# Nanobody variants against ribosomal protein bL21

Target, bacterial large ribosomal subunit protein bL21: MFAIIELGAKQFKVSPDQVFVAEKTGNTVGSTVETKVLLLSDNNKVNIGSPALSGAKVTLKVLEDCKGEKIHGFKYKKRKNYKKSWGHRQQLQKLQVVSISG

Starting nanobody, numbered sequentially: QVQLVESGGGSVQAGGSLRLSCAASGQTSSIDFMGWFRQAPGKEREGVAALDLEGDRRYYADSVKGRFTVSLDNAKNTVYLQMNSLKPEDTALYYCAAAVRILLRRRVTNGELYWGQGTQVTVSA

Modelled complex:
Amino acid sequence: MFAIIELGAKQFKVSPDQVFVAEKTGNTVGSTVETKVLLLSDNNKVNIGSPALSGAKVTLKVLEDCKGEKIHGFKYKKRKNYKKSWGHRQQLQKLQVVSISG
Amino acid sequence: QVQLVESGGGSVQAGGSLRLSCAASGQTSSIDFMGWFRQAPGKEREGVAALDLEGDRRYYADSVKGRFTVSLDNAKNTVYLQMNSLKPEDTALYYCAAAVRILLRRRVTNGELYWGQGTQVTVSA
Repeated sequence: MFAIIELGAKQFKVSPDQVFVAEKTGNTVGSTVETKVLLLSDNNKVNIGSPALSGAKVTLKVLEDCKGEKIHGFKYKKRKNYKKSWGHRQQLQKLQVVSISG
Repeated sequence: QVQLVESGGGSVQAGGSLRLSCAASGQTSSIDFMGWFRQAPGKEREGVAALDLEGDRRYYADSVKGRFTVSLDNAKNTVYLQMNSLKPEDTALYYCAAAVRILLRRRVTNGELYWGQGTQVTVSA
């Protein structure tokens, strides 16, 4: 079983109980988030949304905030717009799939 | 990383056929899902057809069942969408998408989809 969900401006393939990292959603740690479902694969049937599956939902739990410190490869001399954007390190959240239903 | 390049779009009269191709390159052995999505002007992106590479399952939106067929050429890392009996409602920008298998080491994955640039399909009445 898996689903294709939309979270922010990006899309993710998720499975039950999966833990993944995405850009910060504006939701606090410990809260839950429901997402738009674009495709749902159940054991017995498969549905593709048009545009989204209105009867399906994926619930995520926000486990923790984290930062994209892997952008340390930035060098002042090499990056043309580095100063303009780097006042904000990539803000990420660790999320867990709590339920997939449809 | 994975890169996707779509081709095969174009203009056709209603009732016609087109075959879209999506060639994957890069770390393709880790792909476990490939699919086709489309977006018409002023509408939200919607799923069209997909292939689950682990389970060898094919998926179709209700609006295209019986008319569209998704298939895979493993040797070329290319997924195809055969579109028959095309209707004006099928007019859209068609995108290929792929997902990569979960990394087990940290139990944390990047499930983000990779996308092609899209290929335009226009069906005239």

All structures and outcomes here come from computational prediction, and none has been measured.

## 1. Positions 109 and 113

The binder changes T to W at position 109 and L to H at position 113, both in CDR3. T109 hydrogen-bonds to target Q18 and the V19 backbone, while L113 rests against target I4, Q11, F12 and K13.

Predicted affinity falls sharply relative to the starting design, which remains the parent sequence. The variant cannot be placed reliably on the target. Polar histidine may suit the partly hydrophobic site poorly, though tryptophan could also contribute.

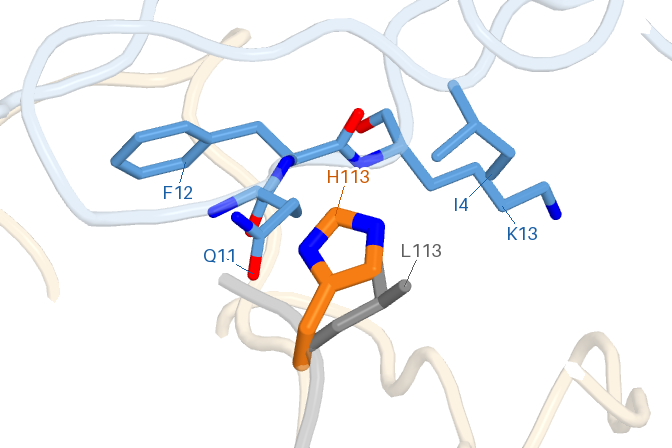
L to H at position 113, overlaid on the parent pose, with the old side chain gray, the new one orange and target I4, Q11, F12 and K13 blue. Here and below, any dashes link polar atoms that lie close in one sampled model; the text counts only contacts that most of the models share.

## 2. Positions 110 and 113

The mutations are N to D at position 110, which has no stable target contact, and L to M at position 113, beside target I4 and Q11 to K13.

The modelled association seems to deteriorate. M113 keeps its backbone bond to target Q11 but loses K13, and D110 finds no partner. Branched leucine may fit better than flexible methionine, or the new charge may be unfavorable.

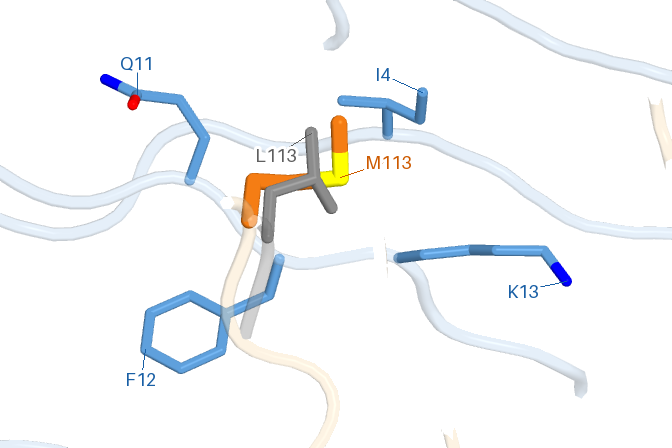
L to M at position 113, with target I4, Q11, F12 and K13.

## 3. Positions 32 and 59

D to G at position 32 replaces a CDR1 residue salt-bridged to target K13. Y to H at position 59 replaces a CDR2 ring lying against target F2, S41 and V46.

This mutant is expected to bind less avidly than the parent sequence. G32 makes no lasting contact, H59 still hydrogen-bonds to target S41, and binder T109 loses its backbone bond to target V19. That weakened pairing may contribute.

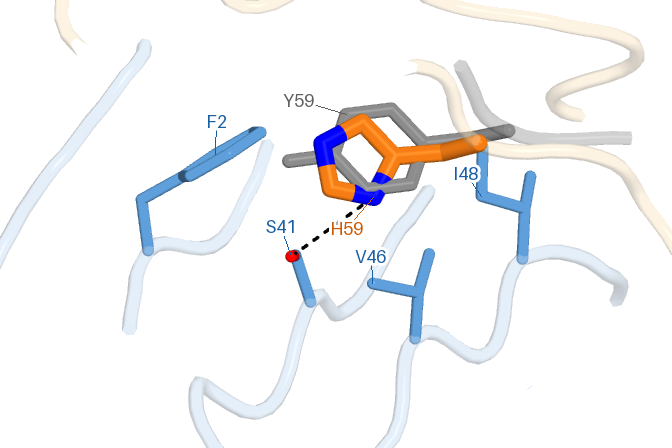
Y to H at position 59, with target F2, S41, V46 and I48.

## 4. Positions 32 and 109

This variant has D to N at position 32 and T to I at position 109. D32 pairs with target K13, and T109 bonds to target Q18 and V19.

Predicted binding is improved, and the variant becomes the parent sequence. N32 only grazes target K13, which now forms a salt bridge with binder D52. I109 holds target Q18 and V19 through its backbone, while binder L104 and N110 reach target V21. The gain may come from these neighboring contacts.

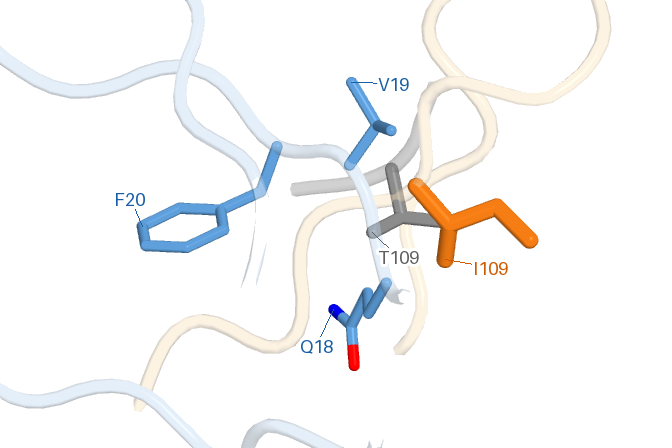
T to I at position 109, with target Q18, V19 and F20.

## 5. Positions 52 and 109

D to M at position 52, in CDR2, accompanies I to V at position 109. D52 touches target F2 and pairs with K13, while I109 bonds to target Q18 and V19.

Computed recognition of the target is far poorer than in the parent sequence. M52 touches both former partners but cannot form a salt bridge, and V109 keeps only the V19 bond. Leaving the target lysine without its countercharge is a plausible cost.

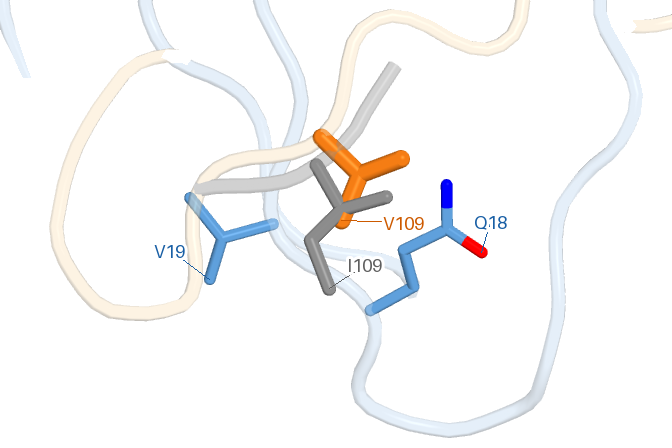
I to V at position 109, with target Q18 and V19.

## 6. Positions 104 and 108

CDR3 receives L to M at position 104 and V to F at position 108. L104 touches target V21, and V108 lies against target V19 and F20.

Compared with the parent sequence, these mutations produce much looser predicted binding. M104 retains its contact, but F108 has no stable partner and binder I109 loses its bonds to target Q18 and V19. The larger ring may push the loop off this stretch.

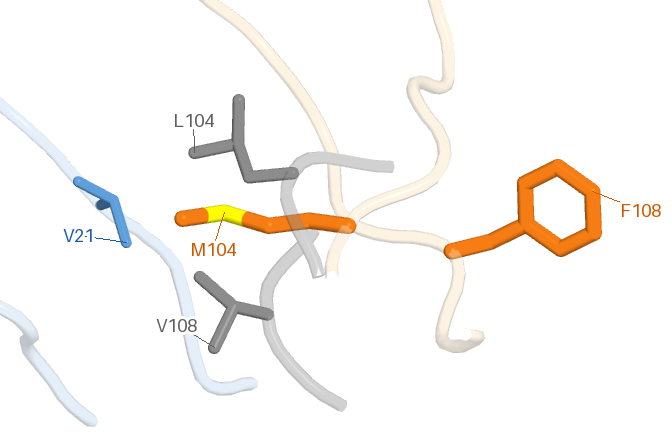
V to F at position 108 and L to M at position 104, with target V21 and the old binder overlaid on the new pose.

## 7. Positions 111 and 112

The CDR3 mutations are G to R at position 111 and E to F at position 112. G111 pairs backbones with target K13, and E112 rests on target F12.

Predicted affinity drops steeply relative to the parent sequence, and no dependable binding arrangement emerges. Adding a positive charge and removing a negative one probably suits the area around target K10 and K13 poorly.

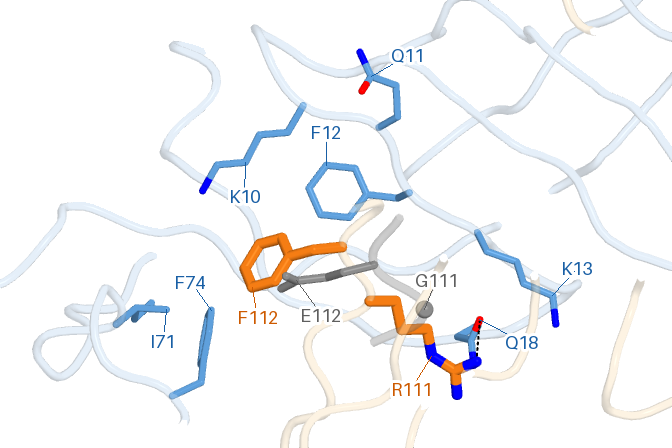
G to R at position 111 and E to F at position 112, with target residues including K10, F12 and K13.

## 8. Positions 57 and 109

R to S at position 57, in CDR2, comes with I to V at position 109. R57 hydrogen-bonds to the backbone of target N43, and I109 to target Q18 and V19.

Association appears to weaken in the model. S57 loses contact, while V109 touches Q18 and keeps the V19 bond. Binder L104 and N110 release target V21, so the shorter side chains may support both loops less well.

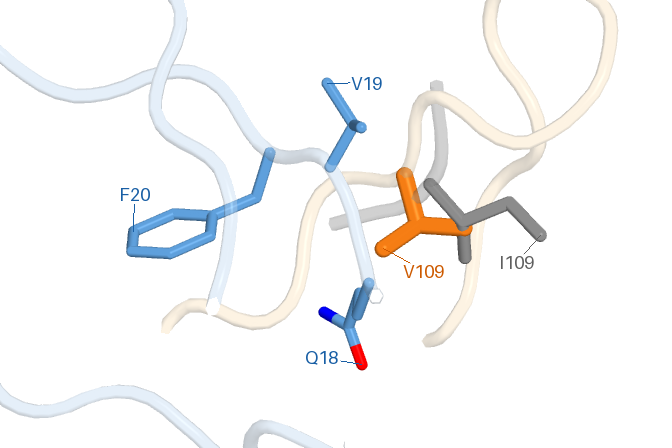
I to V at position 109, with target Q18, V19 and F20.

## 9. Positions 99 and 109

CDR3 changes A to E at position 99 and I to S at position 109. A99 sits against target K13, and the I109 backbone bonds to target Q18 and V19.

The mutant is predicted to bind far less avidly than the parent sequence. Its placement is too uncertain for contacts to explain why. Glutamate may be too large for the alanine site despite the nearby lysine, or serine may loosen the loop.

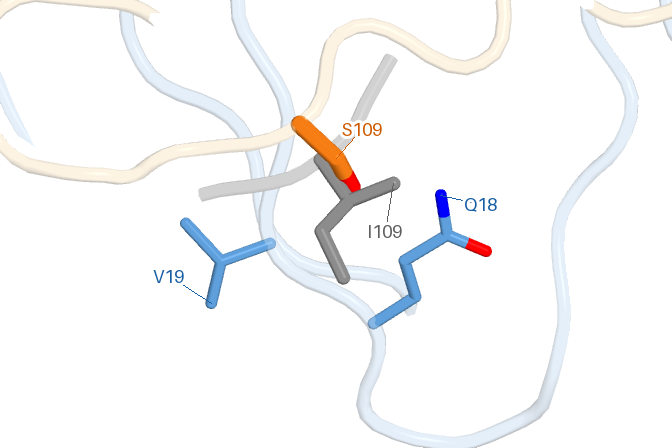
I to S at position 109, with target Q18 and V19.

## 10. Positions 59 and 111

The mutations are Y to K at position 59 and G to Q at position 111. Y59 contacts target F2, S41 and V46, and G111 bonds to the backbone of target K13.

Computed binding is improved, making this the parent sequence. K59 hydrogen-bonds to target S41 and the D42 backbone while lying along V46. Q111 keeps its backbone bond and adds packing against K13. Binder I109 now pairs with target V21, and binder L104 moves to target E69. Lysine plausibly suits its site by offering a hydrocarbon stem and a hydrogen-bonding tip, though neither mutation is tested alone.

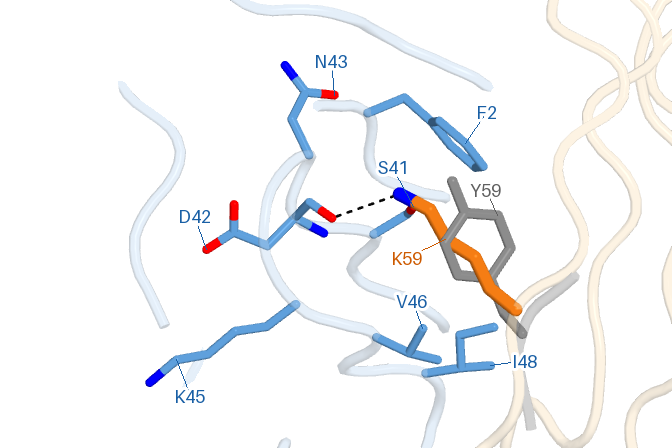
Y to K at position 59, with target residues including F2, S41, D42 and V46.

## 11. Positions 109 and 112

I to L at position 109 is combined with E to H at position 112. I109 pairs with target V21, while E112 touches target F12 and forms a salt bridge with K10.

Predicted recognition is poorer than in the parent sequence. L109 shifts back to target Q18 and V19, and H112 retains only F12. Both the shifted pairing and the lost charge attraction may matter.

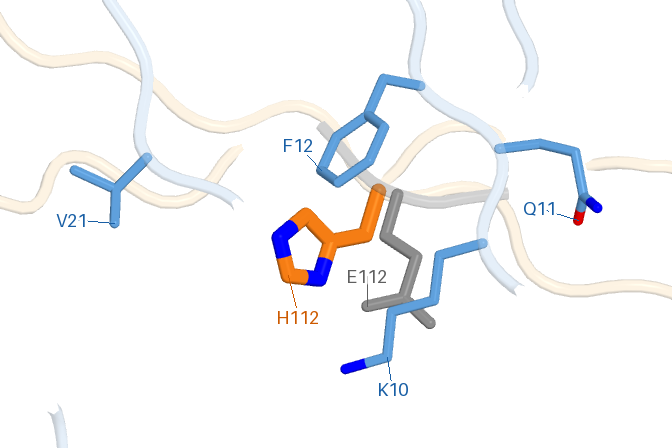
E to H at position 112, with target K10, Q11, F12 and V21.

## 12. Positions 57 and 112

This variant carries R to Y at position 57 and E to D at position 112. R57 contacts target N43, and E112 contacts target K10 and F12.

The pair produces looser modelled binding than the parent sequence. Y57 has no stable partner, and binder I109 loses target V21. D112 preserves the K10 salt bridge, which suggests that this charge pair is not enough to hold the loop in place.

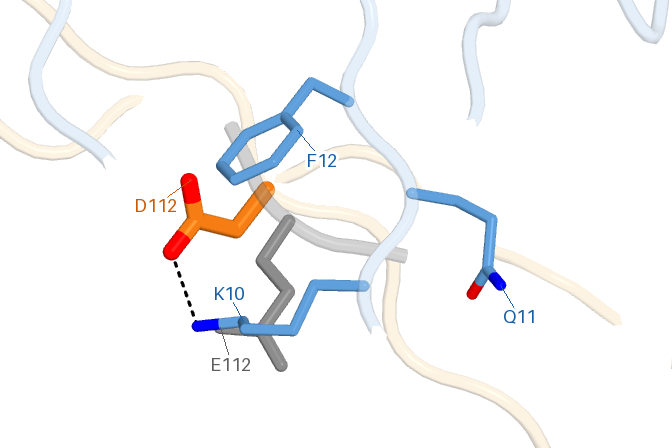
E to D at position 112, with target K10, Q11 and F12.

## 13. Positions 59 and 113

The binder changes K to W at position 59 and L to S at position 113. K59 engages target S41, D42 and V46, while L113 covers target I4 and Q11 to K13.

Expected affinity falls far below that of the parent sequence, and the model finds no trustworthy pose. Tryptophan lacks lysine's flexible, charged tip and serine lacks leucine's hydrophobic bulk, so either site may be compromised.

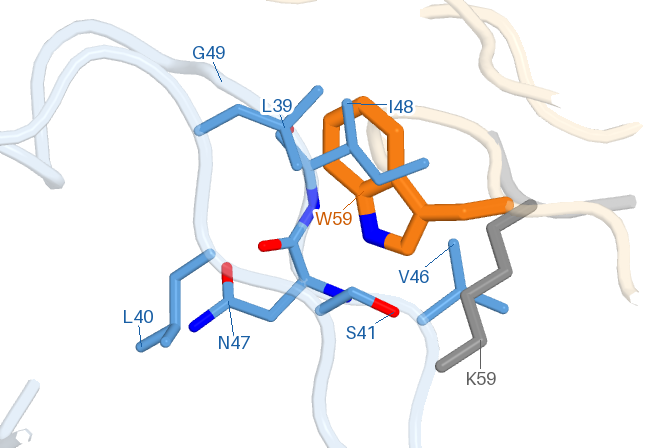
K to W at position 59, overlaid on the parent pose, with target residues including S41, V46, N47 and I48.

## 14. Positions 104 and 110

The mutations are L to G at position 104 and N to D at position 110. L104 touches target E69, while N110 lies against target F12 and F20 and bonds to the V21 backbone.

Predicted association seems to deteriorate severely. Neither new residue holds the target, and binder I109 also loses V21. Aspartate lacks asparagine's hydrogen-bond donor and is costly to bury, which, along with glycine's flexibility, may release the loop.

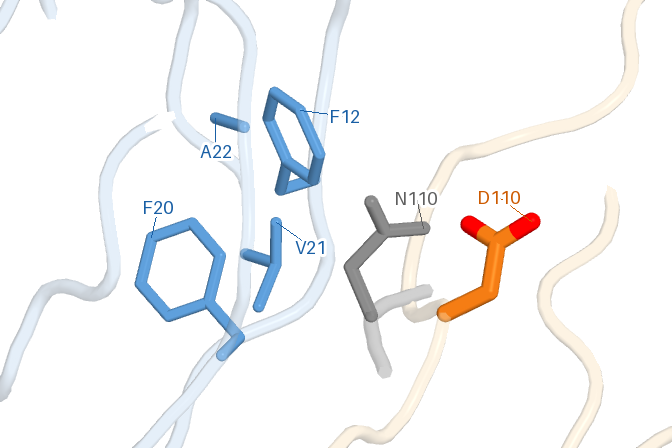
N to D at position 110, with target F12, F20, V21 and A22.

## 15. Positions 52 and 109

D to I at position 52 accompanies I to Y at position 109. D52 contacts target F2 and K13, and I109 pairs with target V21.

This mutant is expected to bind less avidly than the parent sequence. I52 keeps only F2, while Y109 moves to target Q18 and V19. The missing K13 salt bridge and the shifted CDR3 are both plausible causes.

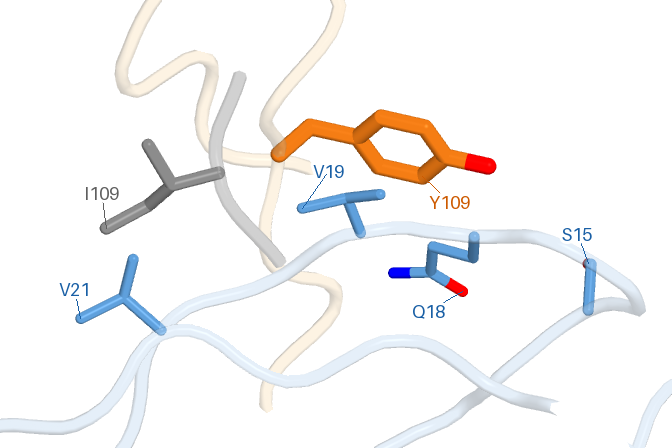
I to Y at position 109, with target S15, Q18, V19 and V21.

## 16. Positions 59 and 110

The variant has K to Y at position 59 and N to I at position 110. K59 engages target S41, D42 and V46, and N110 engages target F12, F20 and V21.

Predicted binding is greatly reduced. Y59 retains only V46, and I110 merely brushes V21. Both sites lose their hydrogen bonds, which hydrophobic surface apparently cannot replace.

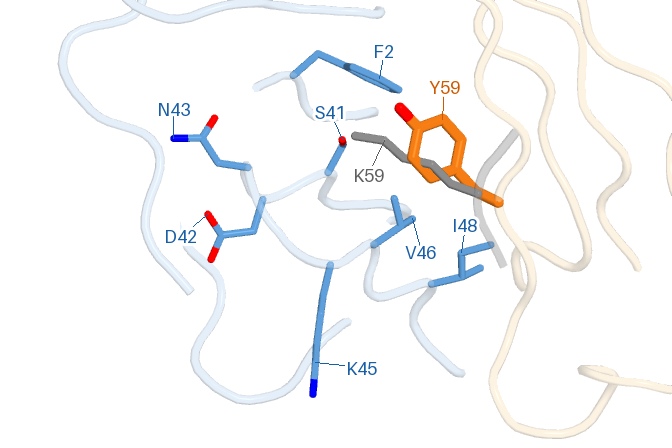
K to Y at position 59, with target residues including S41, D42 and V46.

## 17. Positions 58 and 111

R to I at position 58, in CDR2, comes with Q to S at position 111. R58 has no persistent target contact, while Q111 touches target K13 and pairs with its backbone.

Computed recognition improves, and this variant becomes the parent sequence. I58 makes no stable contact either, and S111 keeps just the backbone bond. Binder N32 and E54 gain bonds to target K13, and binder A50 meets target L39. The benefit looks indirect, perhaps because serine leaves more room around the lysine.

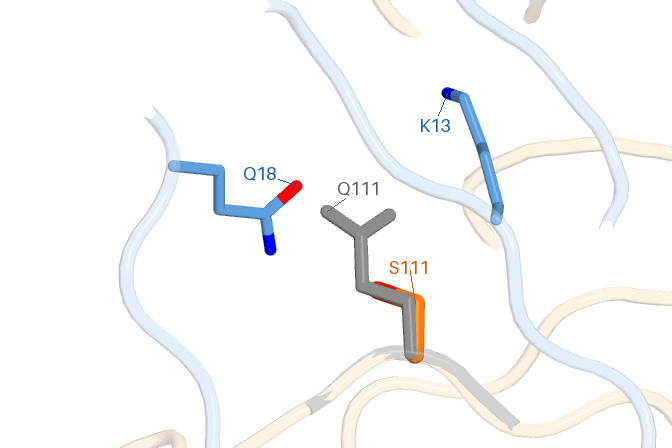
Q to S at position 111, with target K13 and Q18.

## 18. Positions 59 and 110

The mutations are K to Y at position 59 and N to L at position 110. K59 now reaches target S41, D42 and K45 to I48, while N110 contacts target F12, F20 and V21.

Together they produce far looser predicted binding than the parent sequence. Y59 lies against target F2 and V46 without hydrogen bonds, and L110 scarcely reaches V21. As in variant 16, a polar tip seems important at one or both sites.

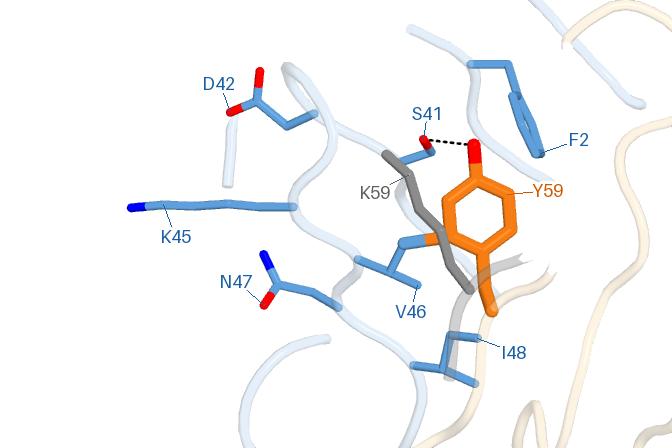
K to Y at position 59, with target residues including F2, S41, V46 and I48.

## 19. Positions 32 and 99

The binder changes N to D at position 32 and A to D at position 99. Both old residues contact target K13, N32 through its backbone and A99 by packing.

Modelled affinity falls sharply relative to the parent sequence. D32 forms a salt bridge with K13 and D99 touches it, but binder D52 and E54 lose their bridges. The extra acids may compete for the lysine and repel one another.

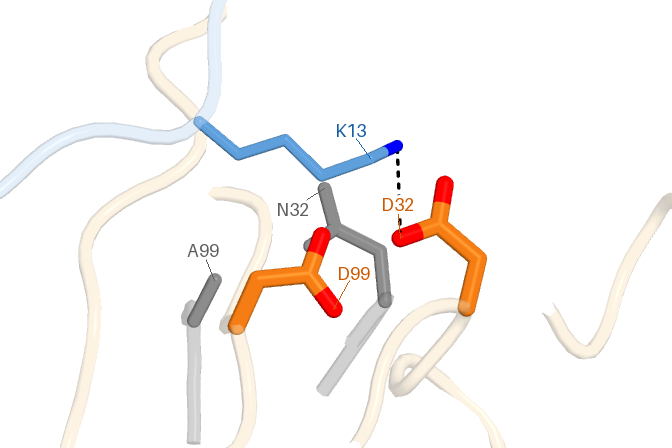
N to D at position 32 and A to D at position 99, with target K13.

## Final design and what the target wants

Variant 17 is the best design, with predicted binding far better than at the start. It carries D to N at position 32, R to I at position 58, Y to K at position 59, T to I at position 109 and G to S at position 111.

Final sequence: QVQLVESGGGSVQAGGSLRLSCAASGQTSSINFMGWFRQAPGKEREGVAALDLEGDRIKYADSVKGRFTVSLDNAKNTVYLQMNSLKPEDTALYYCAAAVRILLRRRVINSELYWGQGTQVTVSA

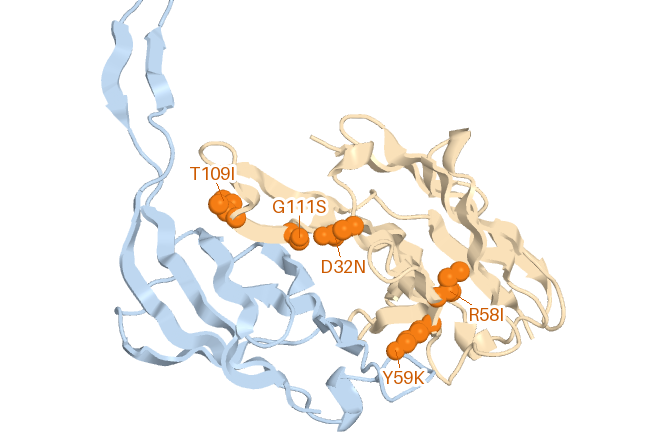
The final complex, with the target pale blue, the binder pale orange and side chains that differ from the start as orange spheres.

Because mutations come in pairs, preferences at single positions are inferences. The predictions favor a CDR3 whose backbone pairs with target Q11, K13 and V21. Its preferred side chains are isoleucine at 109, a neutral amide at 110, a small uncharged residue at 111, glutamate at 112 facing target K10, and leucine at 113 against target I4 and F12. In CDR2, they favor acids at 52 and 54 for target K13, and lysine at 59 for the target segment from S41 to I48.

The predictions disfavor acids at binder position 99, a bulky ring at 108, hydrophobic or acidic replacements at 110, arginine at 111 and polar residues at 113. Variants that replace binder D52 or R57 also fare worse, and crowding more negative charge around target K13 appears counterproductive.